# Designing a minibinder against a bacterial EndoU nuclease domain

The target is an EndoU nuclease domain-containing protein from Pseudoleptotrichia goodfellowii. All structures and binding effects described here are computed predictions, not experimental measurements.

Target sequence: MKGDKVKVTGGHSTQNGIVVEEKLQEFPGGSYEAKIKIPNPNNPNEYLSKSNNGGKSTMFPDHWTENRIKVEIDSILKNPNNKVGDNVWVGRSSTGVVIRVIYREGKVITAYPIDPKQIVK

Starting design: QKVHIPPNQIIVGGLIIMRVRYEDTGRTFYLVSYRGRPMWARLDSRGRVVVNYRGHRLSPRLRRRIRRLAAEAIELADEAAEILRELARQ

Here is the predicted structure of the unmutated complex.
Amino acid sequence: MKGDKVKVTGGHSTQNGIVVEEKLQEFPGGSYEAKIKIPNPNNPNEYLSKSNNGGKSTMFPDHWTENRIKVEIDSILKNPNNKVGDNVWVGRSSTGVVIRVIYREGKVITAYPIDPKQIVK
Amino acid sequence: QKVHIPPNQIIVGGLIIMRVRYEDTGRTFYLVSYRGRPMWARLDSRGRVVVNYRGHRLSPRLRRRIRRLAAEAIELADEAAEILRELARQ
Repeated sequence: MKGDKVKVTGGHSTQNGIVVEEKLQEFPGGSYEAKIKIPNPNNPNEYLSKSNNGGKSTMFPDHWTENRIKVEIDSILKNPNNKVGDNVWVGRSSTGVVIRVIYREGKVITAYPIDPKQIVK
Repeated sequence: QKVHIPPNQIIVGGLIIMRVRYEDTGRTFYLVSYRGRPMWARLDSRGRVVVNYRGHRLSPRLRRRIRRLAAEAIELADEAAEILRELARQ
């Protein structure tokens, strides 16, 4: 693919219209690691290449809606045992997806699935 | 049981946002999704949010709501990018 290189923040749900180029690894609960491509807003038949993290992203299960993601994050933040750092929470969804949440000053900054083996701080 | 944390998480909740920055120019755009409908957003030269609704059939009221949510989400996504860069240095 000929394309511009982009740095991406977010990109953890196919609900945004990103394309999974190659699924690399599945995790318990249906999250996964994948190489992704970003639709080009100026040429909808073209894709941009993600430059950061080797072009990879961790993905929530494709069937999770925005509301489902929000509900699961809210549940993680209710349990103080999930706090693992100053702005960092890690917990399991109701279906076993492990989610890292960056939370600062009463706001969720970002949240994404992680490999359960990375729970070690 | 009441949630102590704001239930409307713009980055994750009702609107999901992805921040995309071109390596060569530094230009930034955003992919947003509202209720499973992916759209594009950017800031114009005056810092105002411009949304490309991608031809989705949306009422004028819903388009205004999405633009307002996108503006809030963009601020959080820009802040998140800065925070994540800080955390990567640790």

The 90-residue binder lays its first strand alongside a target strand, pairing the backbones of its Arg19 and Arg21 with target Thr9 and Lys7. Binder Met18 nestles among target Val8, Ile18 and Ile38. Its other strands reach target Gln15 to Gly17 and Pro41, while its helix rests on target Ile109 and Thr110.

Mutations always refer to the binder. Each variant is built on and compared with the working design, the best so far.

## Val3Phe

Val3Phe is predicted to improve target engagement. Val3, in a loop, only grazes target Asp74 and Lys78, and the larger phenylalanine finds no stable partner, so the contacts do not explain the gain. This variant becomes the working design.

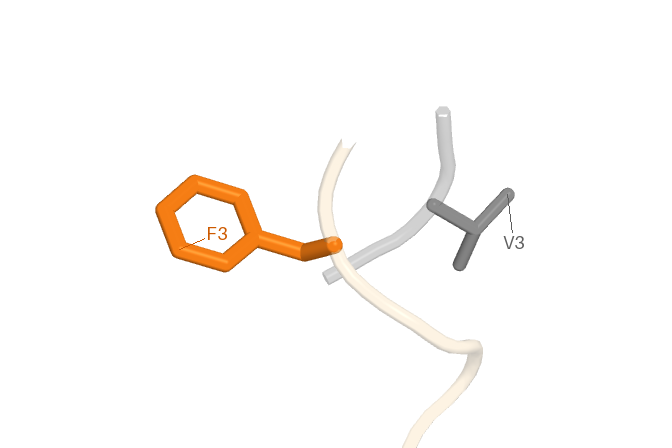
Val3Phe, with the old binder overlaid on the new pose and the old side chain gray, the new orange; target residues, blue in close-ups, are too distant to appear. Only one of the repeated predictions is pictured each time, with dashes for its possible hydrogen bonds; only those that persist from model to model count as bonds in the text.

## Ile10Val, Ile11Asp, Phe29Tyr and Glu86Arg

In this variant, predicted recognition of the target is about equal to that of the working design. The binder shifts, and the hydroxyl-bearing Tyr29, on the second strand, hydrogen-bonds to target Asn42. Meanwhile, loop positions 10 and 11 release target Thr110 and Ile69, and charge reversal at helix position 86 removes a salt bridge to target Arg104. Gains and losses may cancel, and the mutations are not kept.

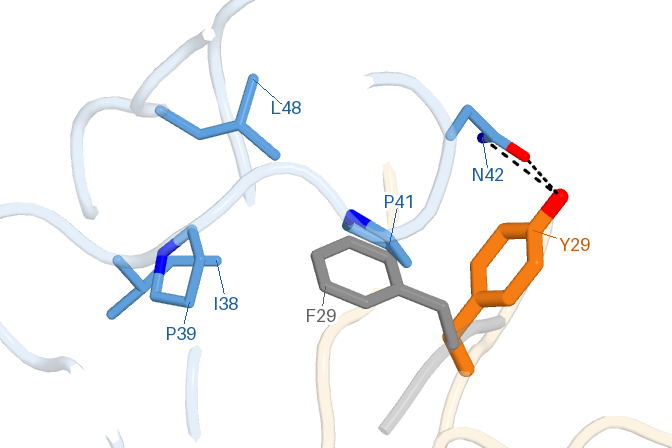
Phe29Tyr beside target Pro41, Asn42 and Leu48.

## Pro38Leu

Consider Pro38Leu, which is predicted to hurt binding severely. Both side chains lie against target Gly17 from the third strand, although binder Leu31 loses its backbone hydrogen bond to target Asn16. Proline's compact, rigid ring may support the local shape in a way leucine cannot.

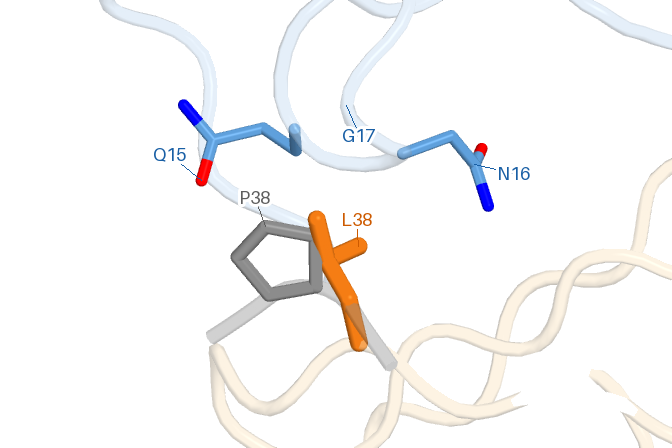
Pro38Leu near target Gln15, Asn16 and Gly17.

## Pro7Leu, Ile10Val, Ile17Leu and Tyr22Phe

The computed effect of these mutations on binding is roughly neutral. As the pose shifts, loop position 7 leaves target Lys107 and Val108 for Lys70 and Asp74. On the first strand, Phe22 preserves tyrosine's contacts with target Val6 and Leu48, suggesting that the ring suffices here. The working design stays unchanged.

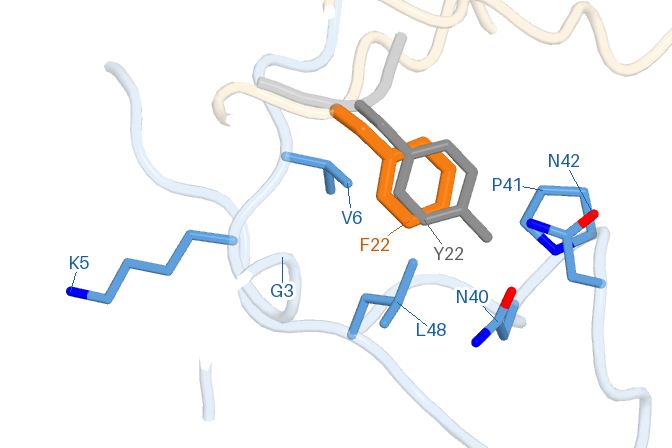
Tyr22Phe beside target Val6, Pro41 and Leu48.

## Ile16Val, Ile17Leu, Glu23Asp and Asp24Pro

With these mutations, modelled engagement falls below that of the working design. The shorter Val16 no longer reaches target Glu66. Asp23 retains a hydrogen bond to target Ser51 but loses glutamate's backbone pairing with target Lys5, and binder Arg19 separates from target Thr9. Frayed strand pairing is a plausible cause, though no single mutation can be blamed.

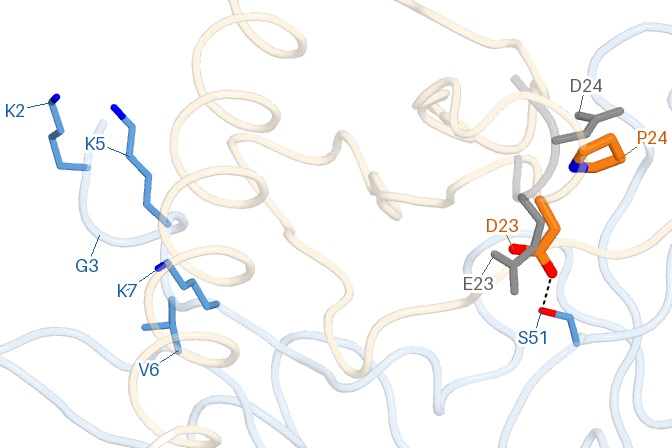
Glu23Asp and Asp24Pro near target Lys5, Val6, Lys7 and Ser51.

## Gln9Leu, Val20Thr, Phe29Ile and Ile83Val

Predicted recognition is far poorer in this variant. In the working design, loop residue Gln9 pairs its backbone with target Val108; Leu9 loses that bond and only skims the surface. Ile29 keeps target Pro41 but, lacking the broad ring, gives up Leu48. Either loss could contribute, whereas Thr20 and Val83 retain the earlier partners.

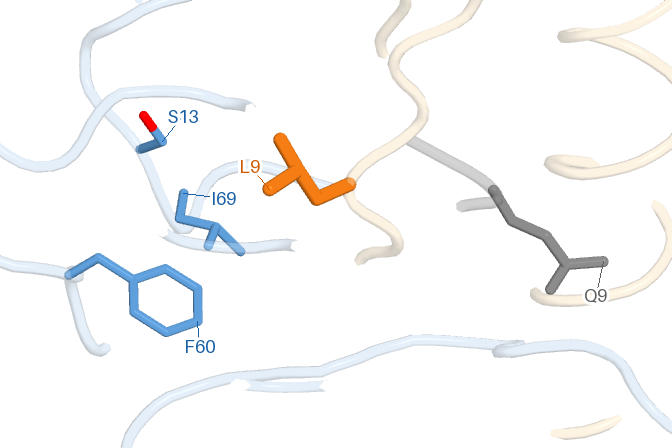
Gln9Leu near target Ser13, Phe60 and Ile69, with the old binder overlaid on the new pose.

## Val32Phe

Val32Phe is expected to leave binding essentially unchanged. Either side chain at this second-strand position merely brushes target Asn16, so the extra bulk adds little interface. The pose shifts and binder Leu31 loses its hydrogen bond to target Asn16, suggesting that this bond is dispensable. Valine stays.

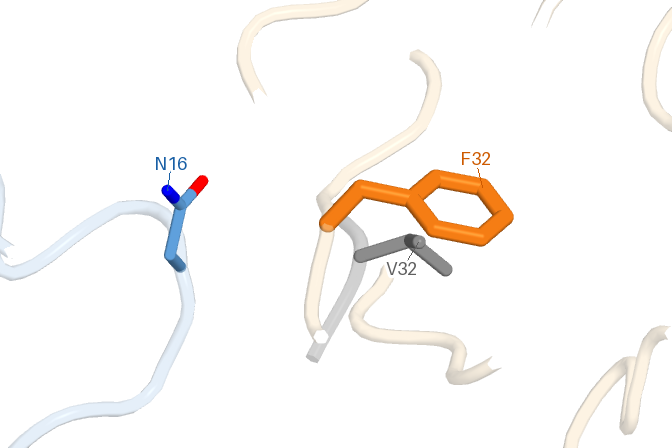
Val32Phe beside target Asn16.

## Pro38Asn

The predicted effect of Pro38Asn on binding is unfavorable. Proline's snug fit against target Gly17 gives way to glancing contacts with target Gln15 through Gly17. A small polar residue thus also falls short, consistent with a role for proline's shape.

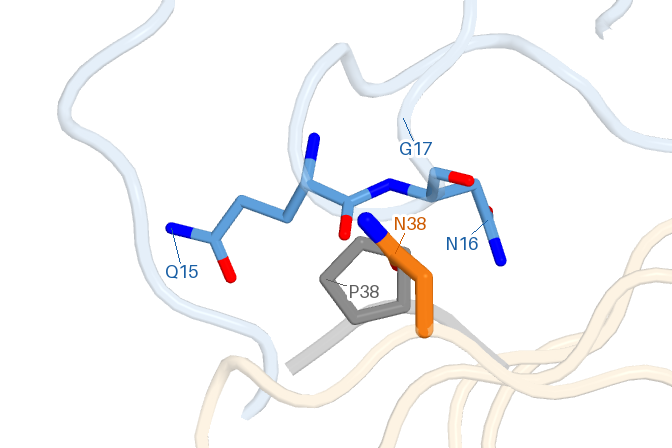
Pro38Asn near target Gln15, Asn16 and Gly17.

## Ile10Ala, Leu31Lys, Val32Ala and Arg35Lys

These mutations sharply reduce predicted engagement, and the binder cannot be placed reliably. Previously, Ile10 rested on target Thr110, Leu31 on Asn16, and the Arg35 backbone bonded to target Glu66. Trimming hydrophobic side chains and putting a charge at position 31 could disturb the fold or the interface, but the new contacts are unknown.

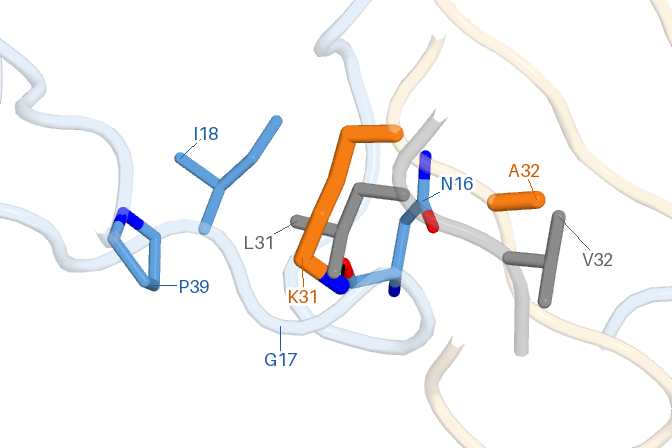
Leu31Lys and Val32Ala near target Asn16, Gly17, Ile18 and Pro39.

## Val20Gly, Val32Ile, Leu84Glu and Arg85Glu

In this variant, predicted recognition improves over the working design. On the helix, Leu84 lay against target Ile109 and Thr110; Glu84 instead hydrogen-bonds to target Thr9. Arg85 had no stable partner, whereas Glu85 forms a salt bridge with target Lys7. Both acids suit this strand's hydroxyl and positive charge.

Gly20 gives up contact with target Val6, Ile32 remains peripheral, and the shifted pose brings binder Ile16 against target Ser13, Gln15 and Ile69. The glutamates offer a likely explanation, but neither is tested alone. All four mutations join Val3Phe in the working design.

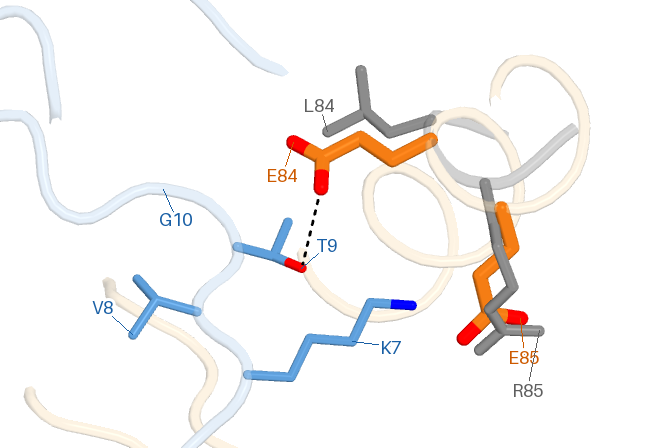
Leu84Glu and Arg85Glu near target Lys7 and Thr9, with the old binder overlaid on the new pose.

## Trp40Phe

Trp40Phe makes no appreciable difference to predicted binding. On the third strand, phenylalanine keeps tryptophan's contact with target Pro41 and adds Pro39 and Asn40. Either aromatic ring appears to suit this proline-bearing surface, and tryptophan is retained.

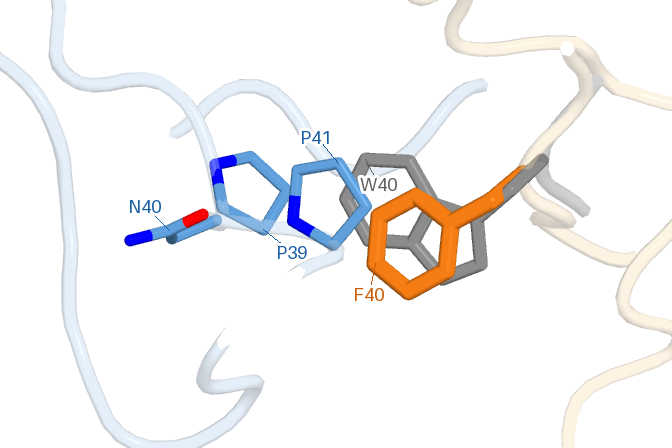
Trp40Phe beside target Pro39, Asn40 and Pro41.

## Arg19Ile, Tyr22Asp, Leu31Tyr and Ala81Ser

The computed effect on binding is strongly unfavorable. Tyr22 in the working design covers target Val6 and Leu48 and hydrogen-bonds to Asn40 and Asn42; the short, charged Asp22 loses all of these. Tyr31 holds target Pro39 but not Asn16 or Ile38. Since Ile19 and Ser81 still engage target Thr9, positions 22 and 31 are the likelier causes.

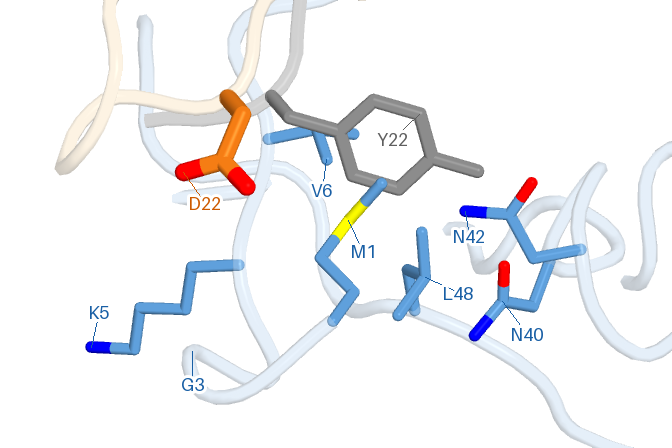
Tyr22Asp near target Val6, Asn40, Asn42 and Leu48.

## Val12Phe, Tyr22Leu, Leu31Pro and Glu84Leu

Modelled engagement drops far below that of the working design. Leu22 scarcely reaches tyrosine's partners, suggesting that hydrophobicity alone is insufficient. Pro31 loosens contact with target Asn16 and Ile38 and may distort its strand, while Leu84 forfeits the hydrogen bond to target Thr9. New packing of loop residue Phe12 against target Glu66 and Lys70 apparently cannot compensate.

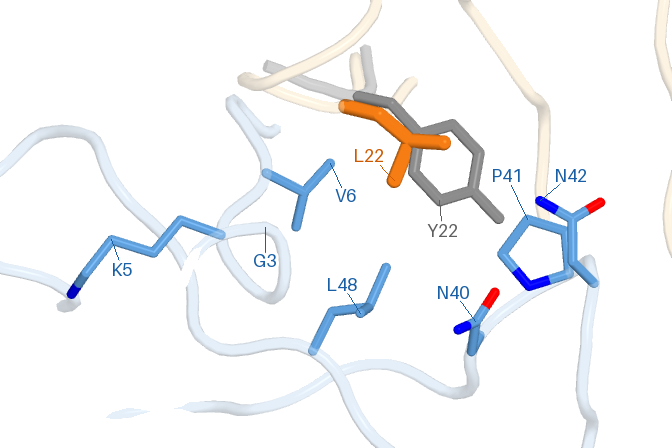
Tyr22Leu near target Val6, Asn42 and Leu48.

## Pro38Gln, Leu76Gln, Ala81Tyr and Glu84His

Predicted recognition is poorer in this variant, even though Gln38 gains a hydrogen bond to the backbone of target Gln15 and Tyr81 reaches target Lys7. Along the helix, polar Gln76 loses leucine's contact with target Ile109, and His84 leaves target Thr9 for Tyr112. Losing proline may also matter, as the single mutations at position 38 suggest.

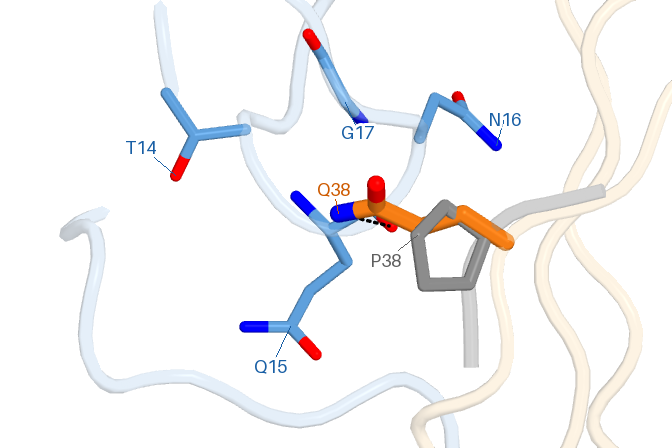
Pro38Gln near target Gln15, Asn16 and Gly17.

## Ile17Leu, Glu23Gly, Leu76Glu and Ala77Leu

Together, these mutations are expected to hurt binding badly. Gly23 keeps its backbone bond to target Lys5 but has no side chain to engage target Val6 or Ser51. Glu76 trades hydrophobic packing for a salt bridge with target Lys107. The bulkier Leu77 meets target Thr9 and may displace binder Glu84, whose hydrogen bond there disappears.

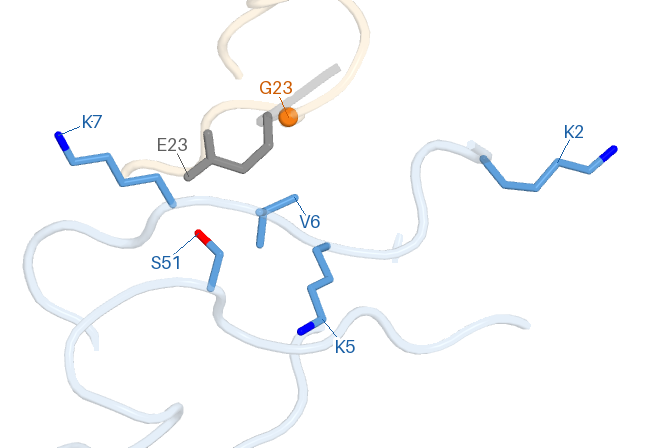
Glu23Gly near target Lys5, Val6 and Ser51.

## Leu31Phe, Ser33Ile, Ile83Thr and Glu84Met

The predicted effect on binding is markedly unfavorable. On the second strand, Phe31 loses contact with target Asn16, and Ile33 lacks the hydroxyl suited to bonding with the backbone of target Gln15. Met84 gives up the hydrogen bond to target Thr9, while position 83 stays marginal. Removing these polar anchors may explain the decline as the pose shifts.

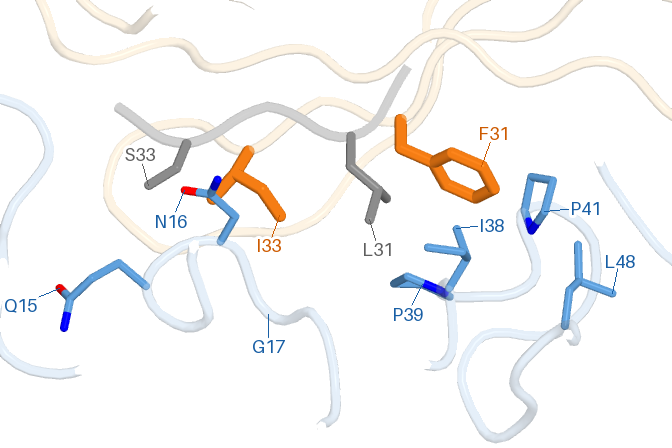
Leu31Phe and Ser33Ile near target Gln15, Asn16, Ile38 and Pro39.

## The final design

The best design carries Val3Phe, Val20Gly, Val32Ile, Leu84Glu and Arg85Glu. It is predicted to bind far better than the starting design, with a confidently modelled interface.

Final sequence: QKFHIPPNQIIVGGLIIMRGRYEDTGRTFYLISYRGRPMWARLDSRGRVVVNYRGHRLSPRLRRRIRRLAAEAIELADEAAEIEEELARQ

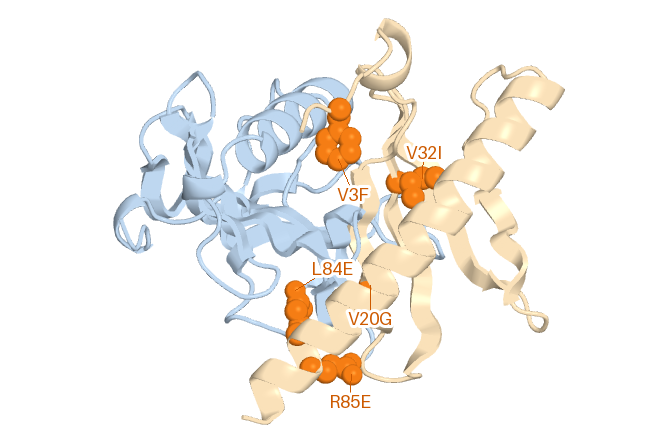
The final complex, with the target pale blue, the binder pale orange and the side chains that differ from the start as orange spheres.

## What this target wants from a binder

The predictions favor backbone pairing of binder positions 19, 21 and 23 with target Thr9, Lys7 and Lys5, flanked by hydrophobic Ile16 and Met18. They favor aromatic rings at 22, 29 and 40 over the target's Val6, Pro41 and Leu48 surface, with leucine at 31 and proline at 38. The preferred polar anchors are Glu23 for target Ser51, Ser33 for target Gln15, and glutamates at 84 and 85 for target Thr9 and Lys7. Nearby on the helix, Leu76 covers target Ile109.

The predictions discourage replacing Pro38, the clearest lesson from single mutations. Evidence from combined mutations also argues, less certainly, against removing the ring at 22, shortening Glu23, substituting Leu31 or stripping the polar groups from 33 and 84.